# Shaping a nanobody against secondary thiamine-phosphate synthase

The nanobody covers the end of a helix, the loop and strand that follow it, and a neighbouring loop on a gammaproteobacterial secondary thiamine-phosphate synthase. All structures and binding outcomes here are computed rather than measured, so they may be mistaken.

Target: MHSASTVLSLQTRGGQLVEFTTELERWVAQQPITEGLCSVWLRHTSAGLIVCENADPDVQRDLRRYLWDLVPDGDTRFVHTAEGPDDMPAHVRSVLTGCQLSIPIIAGQLQLGTWQGVFVWEFRAQSHRRTLAVSLLGV

Starting nanobody: DVQLQESGGGLVQAGGSLRLSCAASGSVSSFPSMGWWRQAPGKEREFVARIIKRTDTYLADSVKGRFTISIDSAENTLALQMNRLKPEDTAVYYCFAANSRGYWGQGTQVTVSS

This is the structural model for those sequences.
């Protein structure tokens, strides 16, 4: 049984989808693992962790527009306003998108499809440094 | 039962080159993932290079630009070309191959003298 863990740190700009597919694949490739599970945990409540198409930038543009329309900054339904108009919307977006990925490893390879990328999605307007805990367990 | 056999190790002067080979008892094409790890005396086994889907290559930062990993289809082997060798590269080099299981070779000694 092999286990390994690491922490990834990503710099974000407001609203940005930051792909870390290559970094994750590179780290997993360094582990002598054949069959298992790679778990990724985003250690934040105002950003998201998603699998998304990474081939067409228009997909990301449309997703961004759609999500901000669905959960707009400054929505007057929110009573939590002490941290600005984008804070509570960022939390809602985070709840909707989640903070965890579980990616199978088969024959030593992460099972991402050809166009699947893994992304941290910045839901606040300002830049942040976002951290991911990554663990794998398998044979 | 899969058997992996490394060859091509030996003694070489710093700045020199070696080519390691790893043969599998079956076909190397049956392994979606193959690679090389190394272990120096008193140290943990460390990653050197890996090739996935016979085309996607990954190298440790310490060997980038000096080492190349490839599949030699004609010889049915995994190869590690090691150039501009340094004393720090001295280690036992192990072949690793993965399909539904993981397999290790017995290792081949590489010694780089200053």
């Amino acid at each position: 049984m092999h286990s390994a863990s690491t922490v990834l740190s990503l710099q974000t700009r407001g609203g940005q989808l930051v792909e870390f597919t290559t970094e994750l694949e590179r780290w997993v490739a360094q582990q002598p693992i054949t069959e298992g599970l790679c778990s990724v945990w985003l250690r934040h409540t105002s950003a998201g962790l998603i699998v998304c198409e990474n081939a067409d930038p228009d997909v990301q543009r449309d997703l961004r527009r759609y999500l901000w329309d669905l959960v707009p900054d400054g929505d007057t339904r929110f009573v939590h306003t002490a941290e600005g108009p984008d804070d509570m919307p960022a939390h809602v977006r985070s709840v909707l998108t989640g903070c965890q990925l579980s990616i199978p490893i088969i024959a030593g390879q992460l099972q991402l499809g050809t166009w699947q990328g893994v992304f941290v999605w910045e839901f606040r307007a300002q830049s942040h440094r976002r951290t991911l805990a990554v663990s794998l367990l398998g044979v | 039962d899969v058997q992996l056999q490394e060859s091509g190790g030996g003694l070489v002067q710093a700045g020199g080159s070696l080519r390691l080979s790893c043969a599998a008892s079956g076909s190397v094409s049956s392994f979606p993932s193959m690679g090389w790890w190394r272990q120096a005396p008193g140290k943990e086994r460390e990653f050197v290079a890996r090739i996935i889907k016979r085309t996607d290559t990954y190298l440790a930062d310490s060997v980038k630009g000096r080492f190349t990993i490839s599949i030699d289809s004609a010889e049915n082997t995994l190869a590690l070309q090691m150039n501009r060798l340094k004393p720090e590269d001295t280690a036992v080099y192990y072949c690793f191959a993965a399909n539904s299981r993981g397999y290790w070779g017995q290792g081949t000694q590489v010694t780089v003298s200053s």

Numbering runs sequentially along each chain, with no antibody scheme. Every substitution is made in the nanobody's running best, initially the starting design.

## Round 1: F96V

Problem: F96 in CDR3 rests against target P32. What happens with valine?

Solution: A large predicted loss follows, and the model cannot place the binder reliably. Valine probably lacks the reach and flat face with which phenylalanine covers the proline ring.

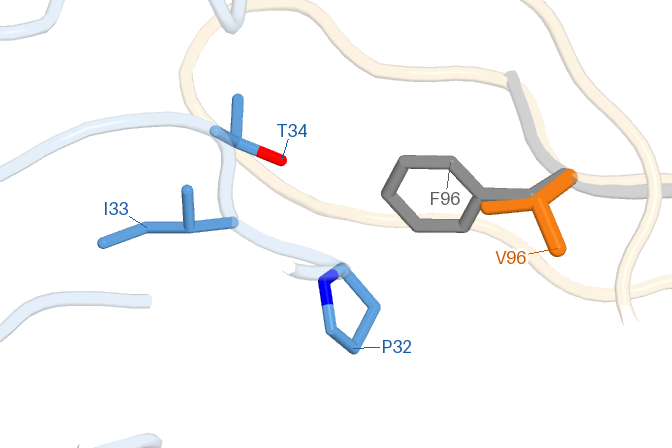
F96V on the earlier pose near target P32, I33 and T34, with the old side chain gray, the new one orange and target residues blue. Here and below, any dashes link polar atoms that lie close in one sampled model; some don't hold up in repeat predictions, and the text doesn't count them.

## Round 2: F96I, S100G, R101Y, G102Q

Problem: In CDR3, F96 meets target P32, S100 grazes target T34 and E35, and R101 brushes T34, to which G102 makes a backbone hydrogen bond. How does replacing them all fare?

Solution: The variant is much less likely to bind, by the model, and its position is uncertain. Losing the ring at 96 may contribute, but the effects cannot be separated.

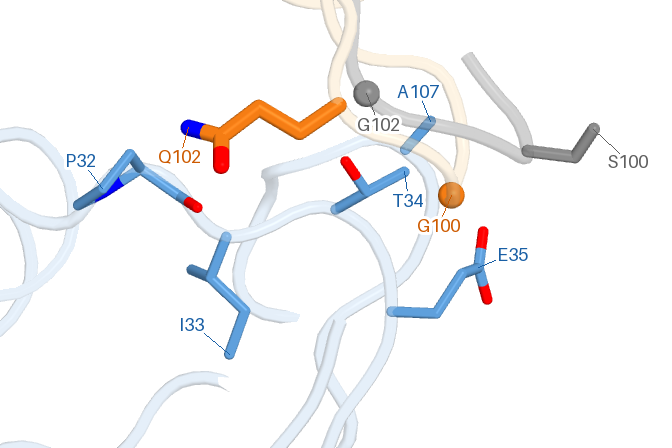
G102Q and S100G on the earlier pose, near target T34 and E35.

## Round 3: V28I, K53R, R54P, G102A

Problem: K53 in CDR2 touches target Q109 and G102 bonds to target T34, while binder V28 and R54 make no lasting contact. What does this set do?

Solution: It is expected to be a weaker binder, with no dependable docking. Proline could constrain CDR2, or alanine could disturb CDR3; neither is tested alone.

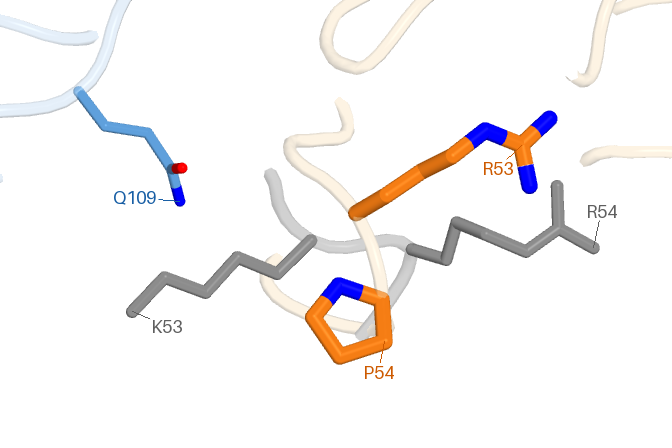
K53R and R54P with target Q109.

## Round 4: R50L

Problem: R50 in CDR2 lies against target A29 and hydrogen-bonds to the backbone of target A29, Q31 and I33. Can leucine stand in?

Solution: The model predicts a heavy loss and finds no clear placement. Carbonyls exposed at a helix end suit arginine's hydrogen-bond donors, which leucine's side chain lacks.

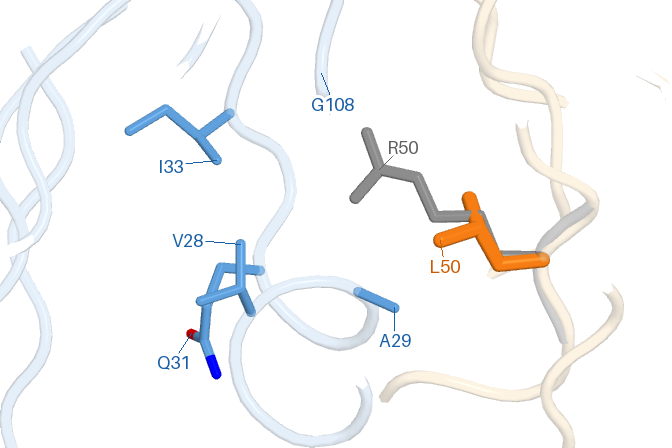
R50L on the earlier pose, near target A29, Q31 and I33.

## Round 5: S33A, Y58F, F96Y, S100R

Problem: Binder S33 grazes target A107, Y58 leans on target R26 and A29, F96 covers target P32, and S100 skims target T34 and E35. How do these substitutions combine?

Solution: Together they give a large predicted loss and an unresolved binding mode. Positions 58 and 96 stay aromatic, so keeping those rings is evidently not enough.

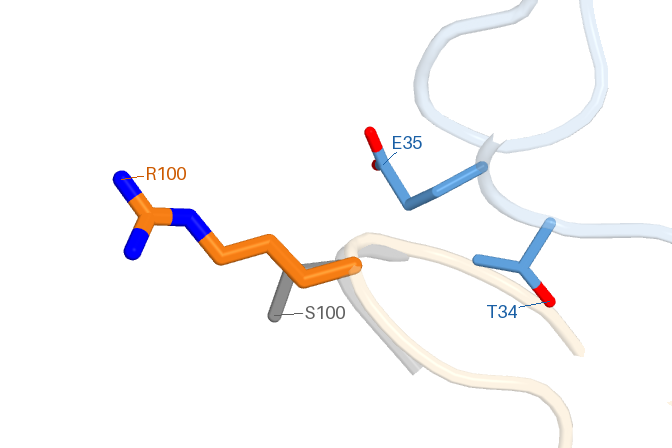
S100R on the earlier pose, beside target T34 and E35.

## Round 6: S33L, I52S, Y58Q, N99L

Problem: I52 touches target Q109, and Y58 meets target R26 and A29. Binder S33 and N99 brush target A107, with N99 also skimming T34 and E35. What follows from changing them?

Solution: A much weaker binder is expected, and no reliable complex emerges. Serine and glutamine remove nonpolar surface from CDR2, which is one possible cause.

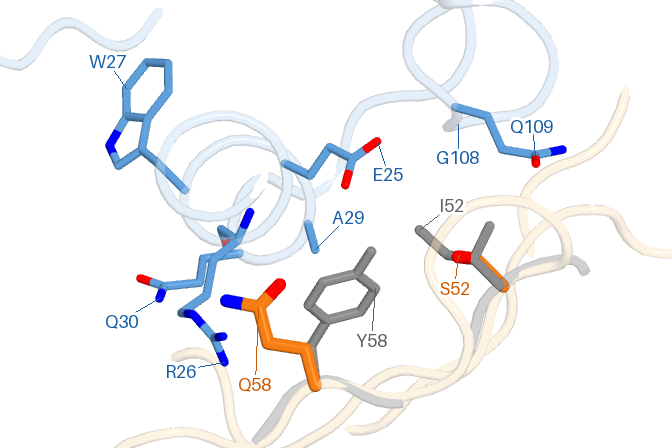
Y58Q and I52S on the earlier pose, near target R26, A29 and Q109.

## Round 7: P32Q

Problem: The binder's own P32, in CDR1, sits against target A107. How does glutamine do?

Solution: Binding becomes far less likely, by the model, which cannot settle on an arrangement. Proline may both stiffen CDR1 and give the target's alanine a compact nonpolar partner.

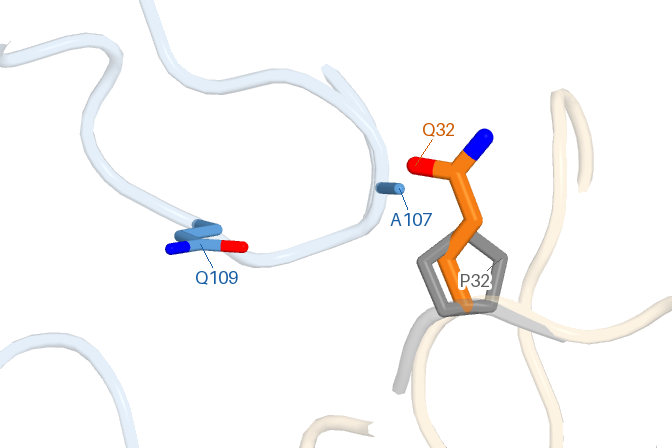
Binder P32Q with target A107 and Q109.

## Round 8: G102Q

Problem: G102 hydrogen-bonds to target T34 through its backbone. What does adding a side chain do?

Solution: This substitution alone brings a large predicted loss, leaving the docking uncertain. Glutamine may crowd the target strand or disfavor a backbone shape that glycine adopts easily.

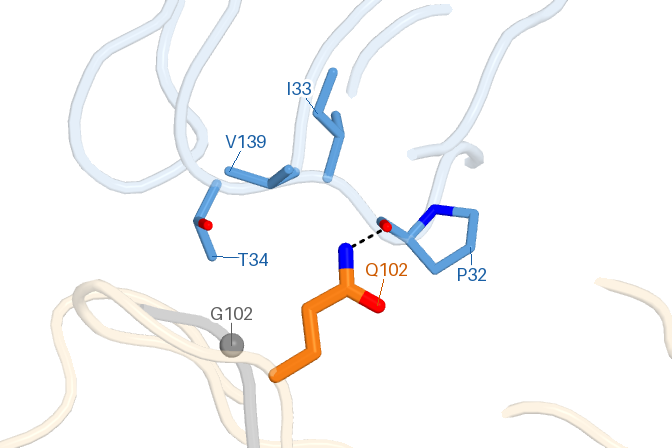
G102Q near target P32, I33 and T34.

## Round 9: S100R

Problem: S100 only skims target T34 and E35. What does arginine do by itself?

Solution: The variant is expected to be a far weaker binder and has no trustworthy placement. The contacts do not explain this, since a positive charge near E35 looks reasonable.

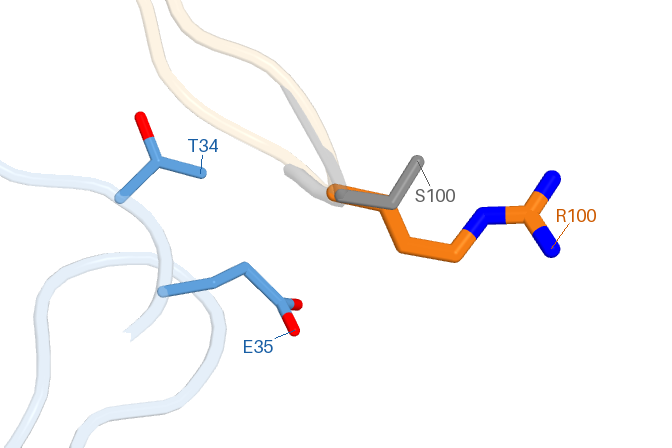
S100R beside target T34 and E35.

## Round 10: R50N

Problem: R50 reaches the backbone of target A29, Q31 and I33. Can asparagine take its place?

Solution: The predicted loss is again large, with no stable arrangement found. Asparagine can donate hydrogen bonds but is short and neutral. Together with leucine, it suggests that arginine's reach and charged tip matter.

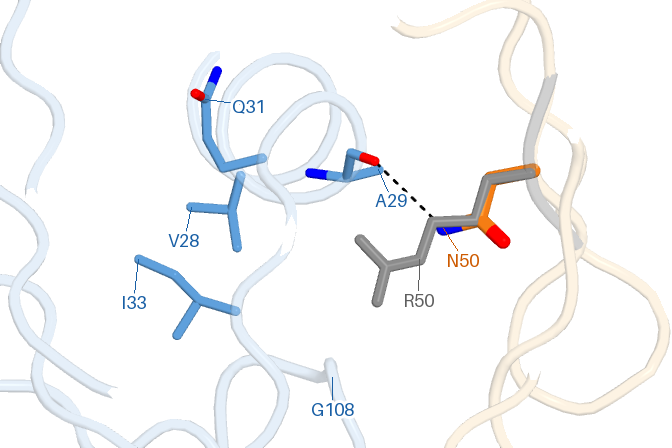
R50N near target A29, Q31 and I33.

## Round 11: R50Q, I52F, Y58Q, G102R

Problem: R50 bonds to the target backbone, I52 touches target Q109, Y58 meets target R26 and A29, and G102 bonds to target T34. How does this combination fare?

Solution: By the model, it is much less likely to bind and cannot be positioned with confidence. Giving up R50 and G102, each already sensitive alone, could mask whatever the other substitutions do.

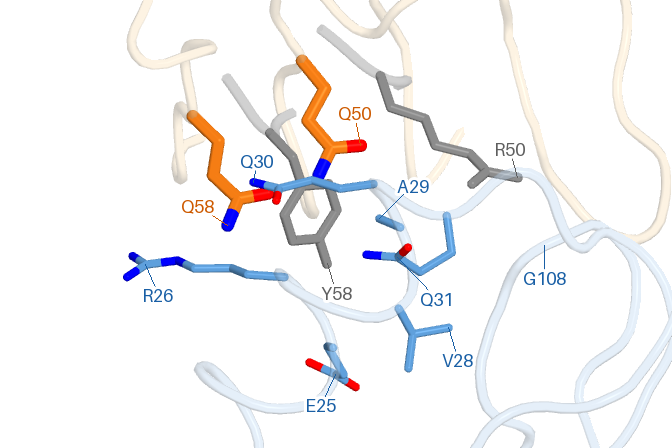
R50Q and Y58Q near target R26, A29 and Q31.

## Round 12: I52F

Problem: I52 in CDR2 contacts target Q109. What does phenylalanine do on its own?

Solution: It gives a predicted gain and joins the running best. F52 keeps target Q109 and adds A29 and G108, spanning helix and loop. Those small residues probably leave room for a broad ring, a benefit hidden in round 11.

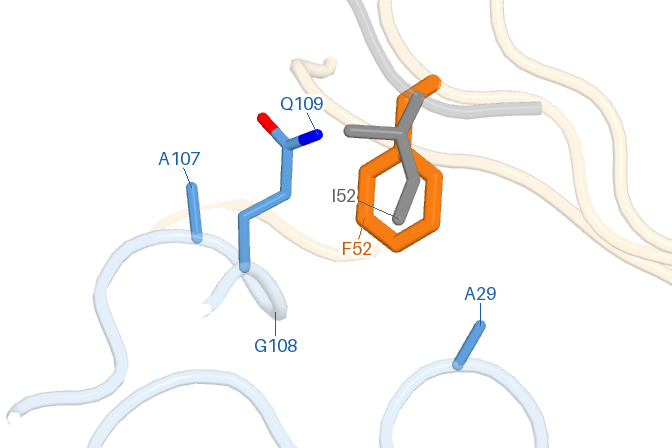
I52F with target A29, G108 and Q109.

## Round 13: R50N, Y58R, N99S, G102Y

Problem: R50 bonds to the target backbone, and Y58 lies against target R26 and A29. N99 skims target T34, E35 and A107, while G102 now only brushes T34. What happens when these change with F52 present?

Solution: The result is a steep predicted loss and an undefined complex. R50N was already costly alone, and arginine at 58 may be repelled by target R26.

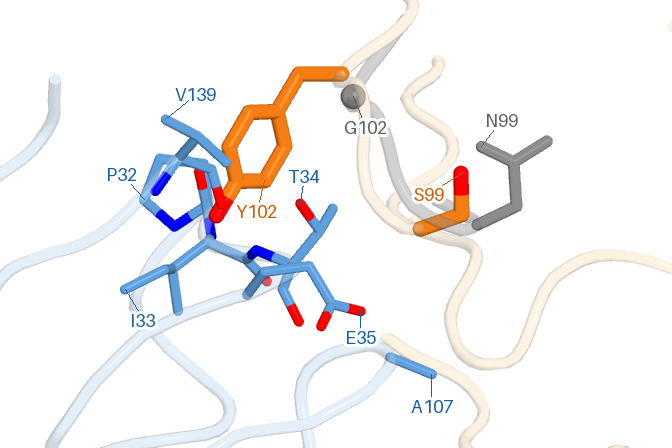
G102Y and N99S on the earlier pose, near target T34, E35 and A107.

## Round 14: R54S, T55G, A98I, N99Y

Problem: R54 and T55 in CDR2 make no lasting contact. In CDR3, A98 touches target T34, and N99 grazes target T34, E35 and A107. What do these substitutions bring?

Solution: A much stronger binder is expected, and the whole set enters the running best. I98 reaches target A107 as well as T34, while S54, G55 and Y99 have no persistent target contact. G102 regains its backbone bond to T34, and R50 loses its bond to target I33. Isoleucine plausibly fills space between strand and loop, but no variant isolates it, and changes in loop shape may contribute.

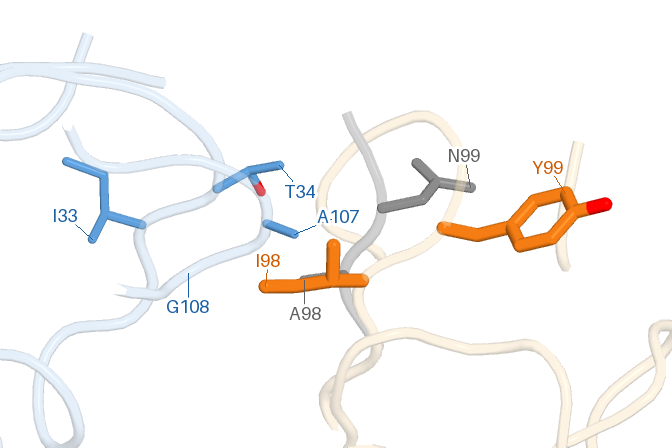
A98I and N99Y near target T34 and A107.

## Round 15: F52T

Problem: F52 now rests against target G108 and Q109. How does threonine compare?

Solution: The model predicts a large loss and no longer docks the binder convincingly. Threonine is small and branched, so it probably covers too little of this loop, consistent with phenylalanine outperforming isoleucine.

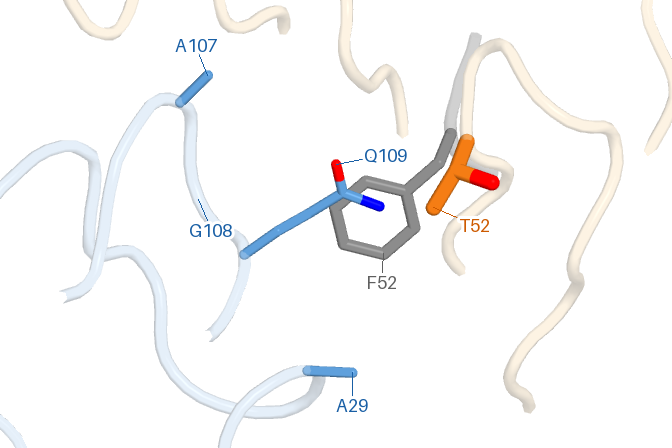
F52T near target A29, G108 and Q109.

## What the target wants

The best design overall comes from round 14 and carries I52F, R54S, T55G, A98I and N99Y. It is expected to bind far more strongly than the start, and its interface is modelled with confidence.

Final nanobody: DVQLQESGGGLVQAGGSLRLSCAASGSVSSFPSMGWWRQAPGKEREFVARIFKSGDTYLADSVKGRFTISIDSAENTLALQMNRLKPEDTAVYYCFAIYSRGYWGQGTQVTVSS

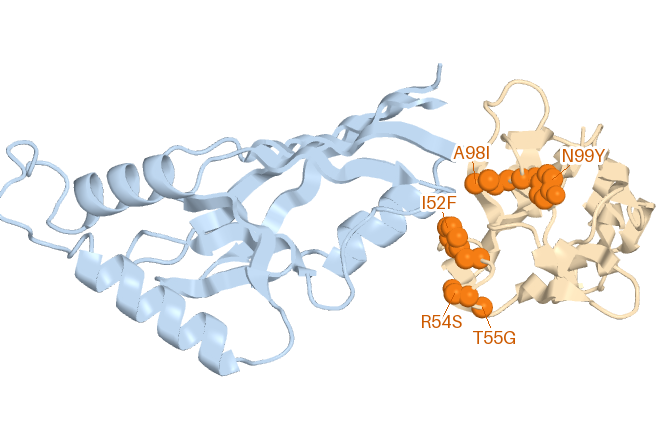
The final complex, with the target pale blue, the binder pale orange and side chains that differ from the start as orange spheres.

The predictions favor nonpolar cover anchored by hydrogen bonds involving backbone atoms. Binder position 50 favors arginine, which reaches the backbone of target A29 and Q31. Phenylalanine is preferred at 52 against target G108 and Q109, and at 96 against target P32. Binder P32 suits target A107, and G102 allows a close backbone approach to target T34. Isoleucine at 98 bridges T34 and A107, though its support comes only from a combined change.

Binder W37 and W104 also surround target P32, F47 meets target Q30, and Y58 covers target R26 and A29, but none is tested alone. Binder K64 remains near the like-charged target R26, with unknown effect.

The predictions argue against replacing R50 with a shorter neutral residue, putting small side chains at 52 or 96, and introducing glutamine at binder 32 or 102 or arginine at 100.